Q: The target is a two-component transcriptional regulator of the winged helix family, from Alicyclobacillus: MRILLVEDDRGLSQALAELLREESFQVDVAYDGEEGLYLAETAVYDALVVDVMLPGLSGYDLVRTLRDKRVHVPVLFLTALGDVDHRVQGLNAGGDDYLPKPFATEEFLARLRALLRRNRELGTDLTLRSGSLVLDPLARRAAFGDEPLKLSDKEFDLLEYLLSHRGQILTRERIFNRVWGIHSDVMDTTVDLYVHYLRKKLQPFGYDTAIRTVRNVGYMWSDA

The starting binder is this nanobody: QVQLVETGGGLVQPGGSLKLSCAASGSTSSIKGMGWYRQAPGKQRELVATMNIFGIYRSEDSVKGRFTISRDNAKNTVYLQMNSLKPEDTAVYYCNAGLSFFKSDGYWGQGTQVTVSS

Backbone model:
Amino acid sequence: MRILLVEDDRGLSQALAELLREESFQVDVAYDGEEGLYLAETAVYDALVVDVMLPGLSGYDLVRTLRDKRVHVPVLFLTALGDVDHRVQGLNAGGDDYLPKPFATEEFLARLRALLRRNRELGTDLTLRSGSLVLDPLARRAAFGDEPLKLSDKEFDLLEYLLSHRGQILTRERIFNRVWGIHSDVMDTTVDLYVHYLRKKLQPFGYDTAIRTVRNVGYMWSDA
Amino acid sequence: QVQLVETGGGLVQPGGSLKLSCAASGSTSSIKGMGWYRQAPGKQRELVATMNIFGIYRSEDSVKGRFTISRDNAKNTVYLQMNSLKPEDTAVYYCNAGLSFFKSDGYWGQGTQVTVSS
Repeated sequence: MRILLVEDDRGLSQALAELLREESFQVDVAYDGEEGLYLAETAVYDALVVDVMLPGLSGYDLVRTLRDKRVHVPVLFLTALGDVDHRVQGLNAGGDDYLPKPFATEEFLARLRALLRRNRELGTDLTLRSGSLVLDPLARRAAFGDEPLKLSDKEFDLLEYLLSHRGQILTRERIFNRVWGIHSDVMDTTVDLYVHYLRKKLQPFGYDTAIRTVRNVGYMWSDA
Repeated sequence: QVQLVETGGGLVQPGGSLKLSCAASGSTSSIKGMGWYRQAPGKQRELVATMNIFGIYRSEDSVKGRFTISRDNAKNTVYLQMNSLKPEDTAVYYCNAGLSFFKSDGYWGQGTQVTVSS
């Protein structure tokens, strides 16, 4: 799962990023509202963590701009203590949450995980399923029943992204930005290569055909 | 190069309150968090509560709602307000000044005794 953290205080940003990475999230960081907007517009994040108090474009204005552009990624706002009067400014039909500072680590993680479950329309956990394939994003494990599927980190991230967007055509550019990151210096042809690797590892289970090639566009996961 | 001075321990009746204080001095610019651990006789030292310089905190379940950690960053001082004290809170309370945001990987105080007894 990939999180964008938008926070101008470099020390606080580092502390939150360390916390999230210990919890097996991939984390990109932006230090102001304009950089945050640029990254968030790629639409590859499962959630945003946004400080309301940003230089330039405020955290509320950042999210409002995203909603105007039809980017509906859920947001956890970090707010001043007791300041909740801005959360009703038309930013949310129940998809966003607010966390005042100071806060407990457990509360931060619990609220973030709740947003992630709601965004993926999942019940009590974040597990992704397709037939006998079960993927746990936070444990970073995939299996067919009792048989573990041994994946590299990039193969796992690719599988997770395809499964979480089953039935949707994902462009090669979106897959690349999600799995390798926007600032990666890896070649764009790497997506096709890793789809090939993932198909080979799925073949013993008959799931290689679940990854559909969409000619001149990208890939889609299709449940049988 | 960091010295920790703990105060506020003592004897208190069950249901009573104490406030512990720990001031850090010396080479304090590397401190990223401060907190309290306790050790009862015959037991391992356990976390009570920690707070980093940004106010992100952790506390042990057994003290939630009774103990409140706070910091004065300007004074490099951490406080532990202990309310509704119980006999099982009896321990030596140690201040820690950490070099990481969420770990106790730095300096330790000498400890202050807290005794909860009728």

How does it sit?

A: All structures and binding changes here come from computation, not the lab. Numbering runs sequentially along each chain. In the binder's CDR2 loop, Phe54 rests on target Gly11, Leu12 and Ala15, and Ile56 on Leu16 and Phe103. Binder Tyr57 forms backbone hydrogen bonds with target Phe103 and Thr105. From CDR3, Phe101 and Phe102 lie along the target helix bearing Gln14, Ala15 and Leu19.

Q: The first step combines Phe54 to Tyr, Arg58 to Lys and Phe101 to Trp. Is that a predicted gain, loss or neutral change?

A: A gain, making this the current lead. Tyr54, with its added hydroxyl, hydrogen-bonds to target Asp9 and the Leu12 backbone. The larger Trp101 reaches target Gly11, and Lys58 settles against Thr105, although binder Phe102 loses its packing. No single substitution can be credited.

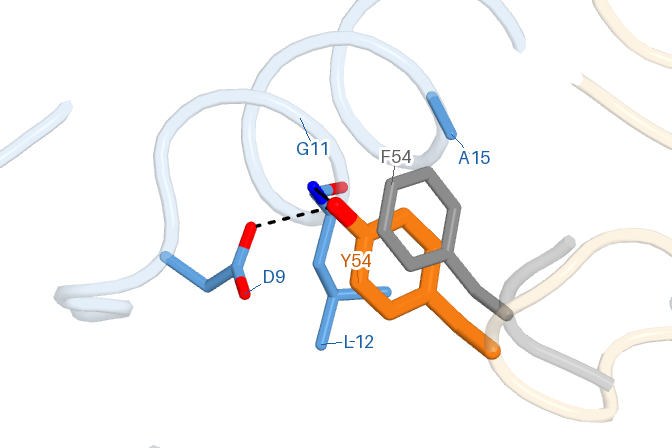
Phe54 to Tyr beside target Asp9, Gly11, Leu12 and Ala15, with the old side chain gray, the new one orange and the target blue. Each close-up shows one of several predicted models, with close polar atoms joined by dashes; some don't hold up in repeat predictions, and the text doesn't count them.

Q: Do Gly55 to Tyr and Lys58 back to Arg strengthen the modelled hold?

A: Yes, and both carry forward. Tyr55 keeps the backbone hydrogen bond to target Phe103 and adds a ring against Pro102. Arg58 forms a salt bridge with target Glu22 and a hydrogen bond to Thr105. Either could be responsible.

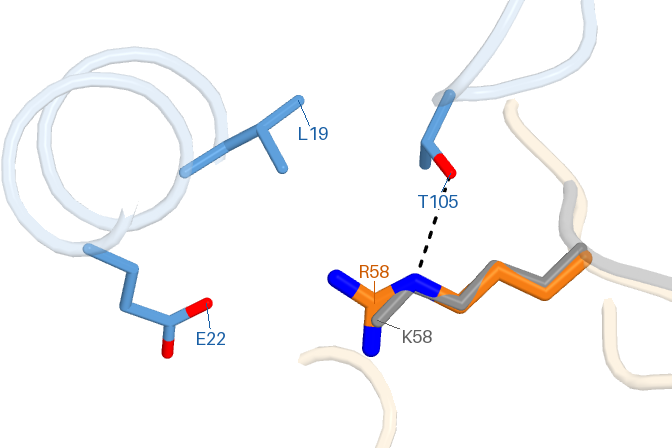
Lys58 to Arg, with target Leu19, Glu22 and Thr105.

Q: Gain, loss or no change from Ile56 to Ala with Tyr57 to Gln?

A: A large predicted loss, with no reliable placement of the binder. Ile56 covers target Leu16 and Phe103, while Tyr57 lies over Pro102, Phe103 and Ala104. Shrinking one and making the other more polar probably strips away hydrophobic packing. The current lead stays.

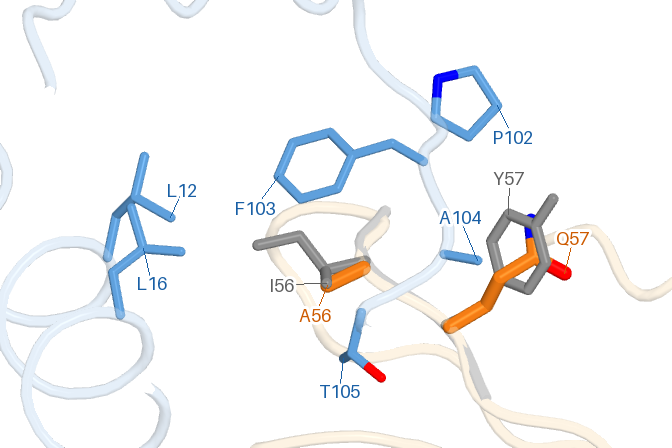
Tyr57 to Gln and Ile56 to Ala, laid onto the earlier design's pose, with target Leu16, Pro102, Phe103 and Ala104.

Q: Would Met51 to Val, Tyr55 to Val and Trp101 to Leu damage the interface?

A: Yes, predicted binding suffers badly, and the binder's position becomes uncertain. Met51 only grazes target Pro102, but Tyr55 rests on it, and Trp101 spans target Gly11, Gln14 and Ala15. Smaller branched side chains may not replace those rings.

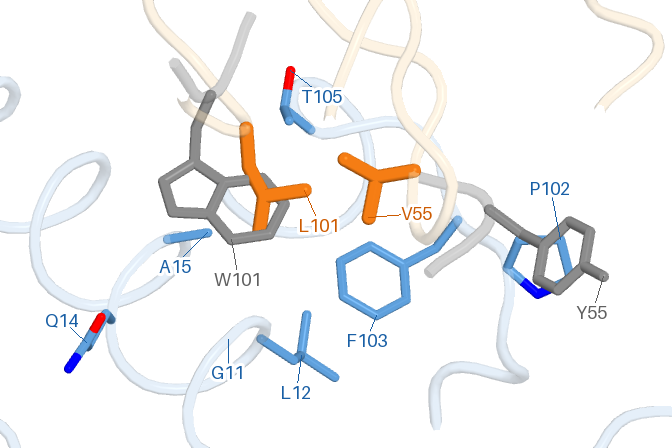
Trp101 to Leu and Tyr55 to Val, with target Gly11, Gln14, Ala15 and Pro102.

Q: Do Tyr54 to Gly, Tyr57 to His and Arg58 to Lys strengthen or weaken the complex?

A: They weaken it greatly in the prediction, leaving no dependable arrangement. Glycine has no side chain to reach target Asp9, histidine offers less surface to Phe103, and lysine may miss Glu22. Their effects cannot be separated.

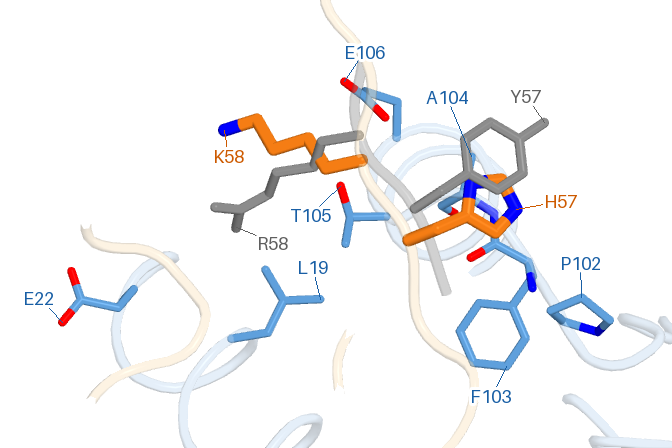
Tyr57 to His and Arg58 to Lys, with target Glu22, Phe103, Ala104 and Thr105.

Q: How would you label Tyr54 to Trp alone: gain, loss or neutral?

A: A predicted loss, so tyrosine stays. Tryptophan still hydrogen-bonds to target Asp9 and packs against Gly11 and Leu12, but the bond to the Leu12 backbone disappears. Binder Trp101 also lifts off Gly11 and Gln14, suggesting that the bulkier ring disturbs its neighbor.

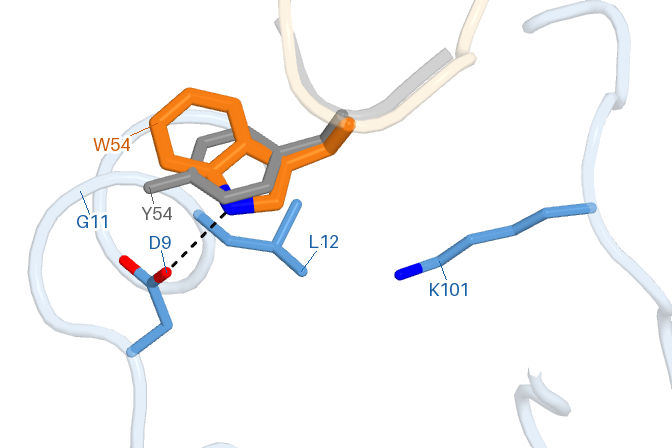
Tyr54 to Trp, with target Asp9, Gly11, Leu12 and Lys101.

Q: Does Tyr54 to Leu tighten the binder's grip?

A: No, predicted binding gets much weaker, and no convincing pose emerges. Leucine has neither a ring nor a group that can hydrogen-bond to target Asp9 or the Leu12 backbone. Hydrophobicity alone seems insufficient here.

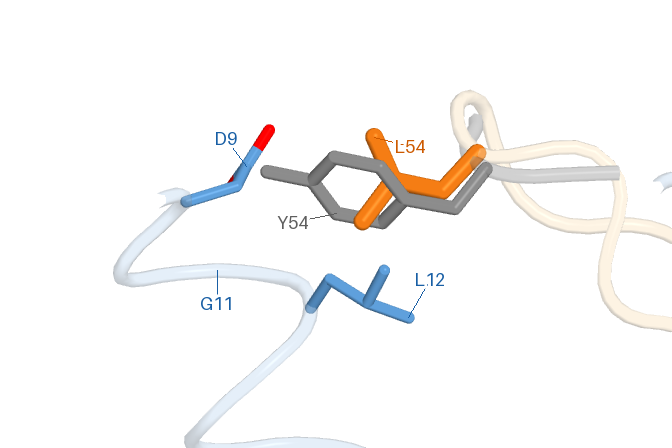
Tyr54 to Leu, with target Asp9, Gly11 and Leu12.

Q: Gain, loss or no change from Tyr54 to Phe, Tyr55 to Ser and Tyr57 to Phe?

A: A large computed loss, without a trustworthy placement. This step removes the hydroxyl facing target Asp9, the ring on Pro102 and the hydroxyl of binder Tyr57. The starting design docks with Phe54 and no ring at 55, so the contacts do not fully explain it.

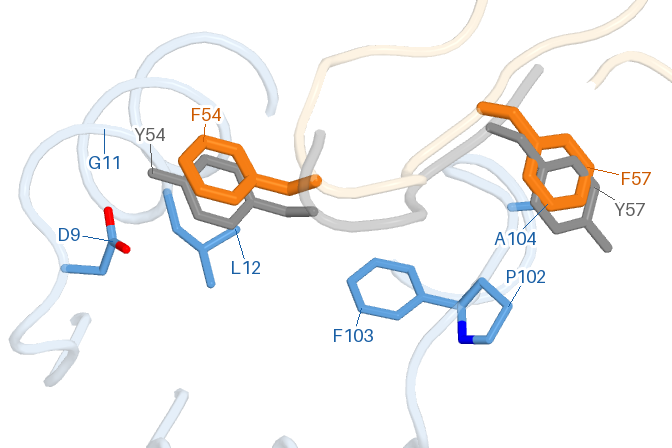
Tyr57 to Phe and Tyr54 to Phe, with target Asp9, Leu12, Pro102 and Phe103.

Q: Does Gly33 to Asn, in CDR1, harm the interface?

A: No, predicted binding benefits, and this becomes the current lead. Neither residue touches the target steadily. Elsewhere, binder Phe102 regains target Ala15 and Leu19, and Ile56 reaches Thr105, while Arg58 loses its salt bridge to Glu22. The effect is presumably indirect, perhaps through the shape of nearby loops.

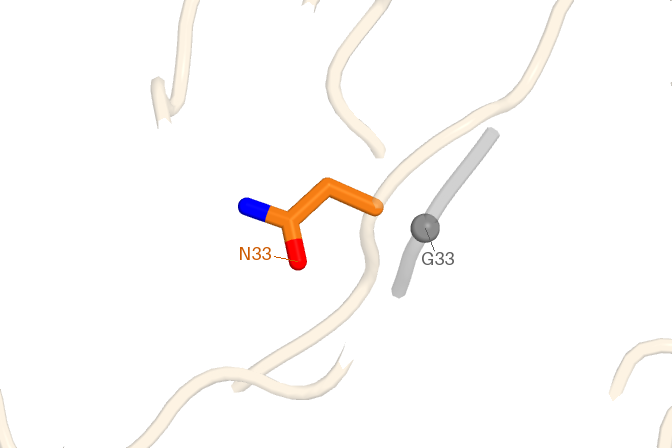
Gly33 to Asn, with no target residue close enough to be drawn.

Q: Does Met51 to Leu strengthen or weaken the complex?

A: It weakens the modelled complex greatly, so methionine stays. Met51 just brushes target Pro102, and leucine makes no lasting contact. That small difference does not explain the drop, though methionine may support CDR2 in a way a branched side chain cannot.

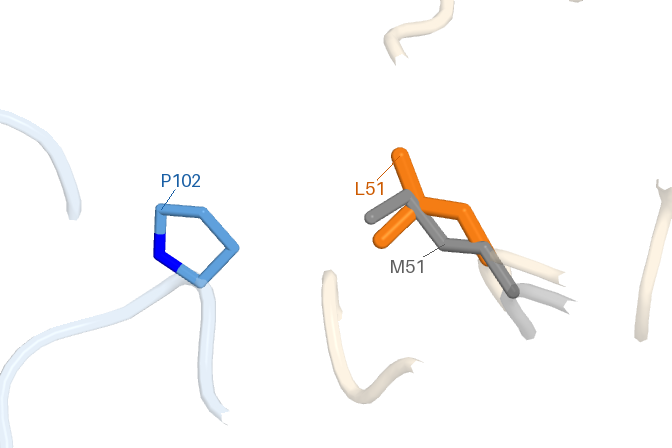
Met51 to Leu, with target Pro102.

Q: Are Tyr54 to Met, Trp101 to Asn and Phe102 to Val together a gain, a loss or neutral?

A: A large predicted loss, with no settled binding position. These binder rings cover the target from Asp9 and Gly11 to Ala15 and Leu19. Removing them together probably leaves too little against that helix.

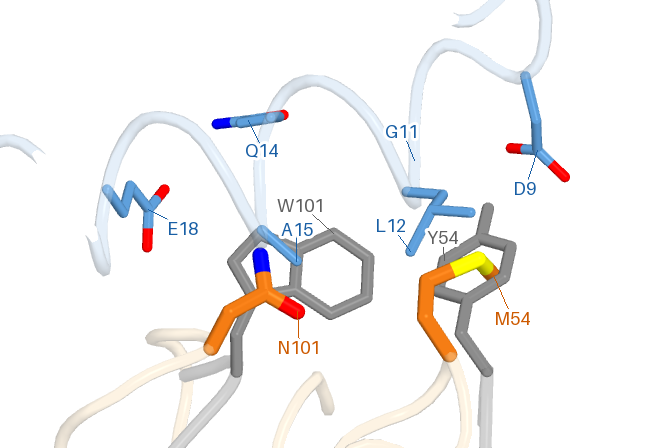
Tyr54 to Met and Trp101 to Asn, with target Asp9, Gly11, Leu12 and Ala15.

Q: Does Trp101 to Arg strengthen the hold?

A: No, predicted binding falls sharply. In place of tryptophan's packing on target Gly11 and Ala15, arginine lies on Gln14 and Ala15, hydrogen-bonds to Gln14 and the Gly11 backbone, and forms a salt bridge with Glu18. But binder Tyr54 shifts toward Ala15 and loses its hydrogen bonds to Asp9 and Leu12. The new polar contacts apparently do not compensate.

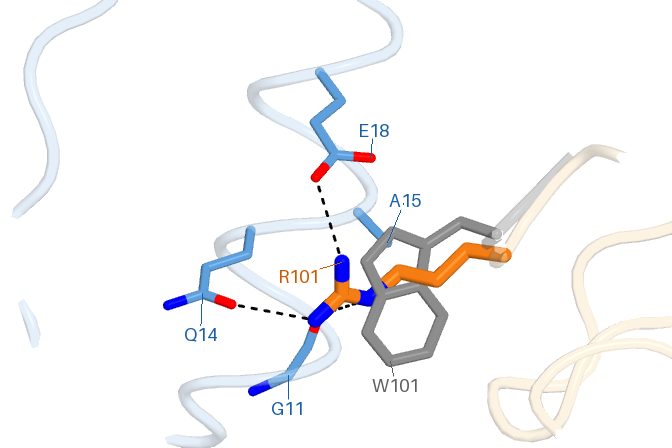
Trp101 to Arg, with target Gly11, Gln14, Ala15 and Glu18.

Q: Gain, loss or no change from Tyr54 to Trp, Tyr57 to Arg and Phe102 to Tyr?

A: A large predicted loss, and the binder cannot be placed with confidence. Trp54 is already unfavorable alone. Arg57 would bring charge to nonpolar target Pro102, Phe103 and Ala104, and Tyr102 a hydroxyl near Ala15 and Leu19. Each may contribute.

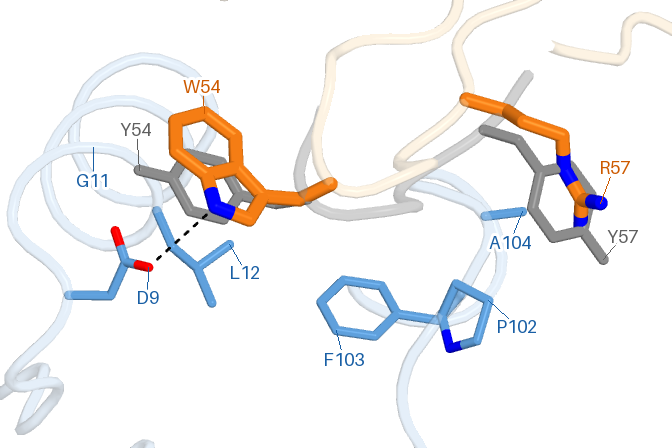
Tyr57 to Arg and Tyr54 to Trp, with target Asp9, Leu12, Pro102 and Phe103.

Q: Would returning Trp101 to Phe damage the interface?

A: Yes, predicted binding suffers heavily. Phenylalanine touches target Gln14 and Ala15 but no longer covers Gly11. Glycine leaves the helix surface open, and tryptophan's broader ring probably fits there better.

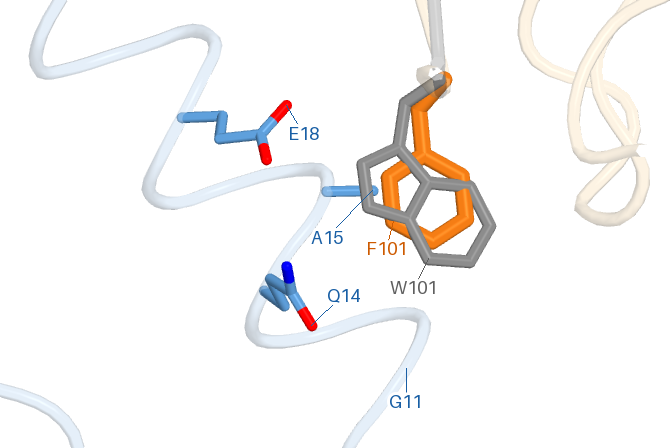
Trp101 to Phe, with target Gly11, Gln14, Ala15 and Glu18.

Q: Which design comes out best?

A: The one carrying Gly33 to Asn, Phe54 to Tyr, Gly55 to Tyr and Phe101 to Trp, with Arg58 restored. It is predicted to bind far better than the start, with moderate confidence in its interface.

Its sequence is: QVQLVETGGGLVQPGGSLKLSCAASGSTSSIKNMGWYRQAPGKQRELVATMNIYYIYRSEDSVKGRFTISRDNAKNTVYLQMNSLKPEDTAVYYCNAGLSWFKSDGYWGQGTQVTVSS

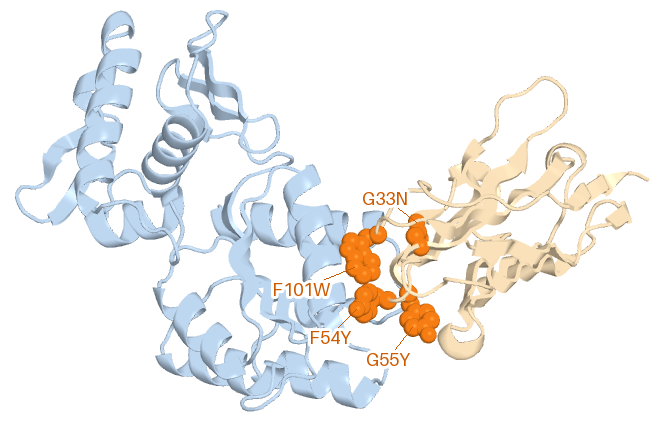
The whole final complex, with the target pale blue, the binder pale orange and side chains that differ from the start as orange spheres.

Q: What does this target want from a binder?

A: The predictions favor aromatic rings on its helix and neighboring loop. Single substitutions support tyrosine at binder position 54, hydrogen-bonding to target Asp9 and the Leu12 backbone, and tryptophan at 101, covering Gly11 and Ala15. They also favor Met51 and Asn33, which seem to act indirectly.

Binder Tyr55, Ile56 and Tyr57 supply hydrophobic packing around target Pro102 and Phe103, with backbone hydrogen bonds from the tyrosines, while binder Phe102 covers Ala15 and Leu19. Their individual importance is less certain, since they change only in combinations. At the edge, binder Arg58 rests on target Thr105, and Lys64 pairs with Glu106, although binder Asp61 puts a like charge nearby.

The predictions argue against leucine at 51, leucine or tryptophan at 54, phenylalanine or arginine at 101, and removing several rings at once. They also disfavor gaining a salt bridge at the expense of Tyr54's hydrogen bonds.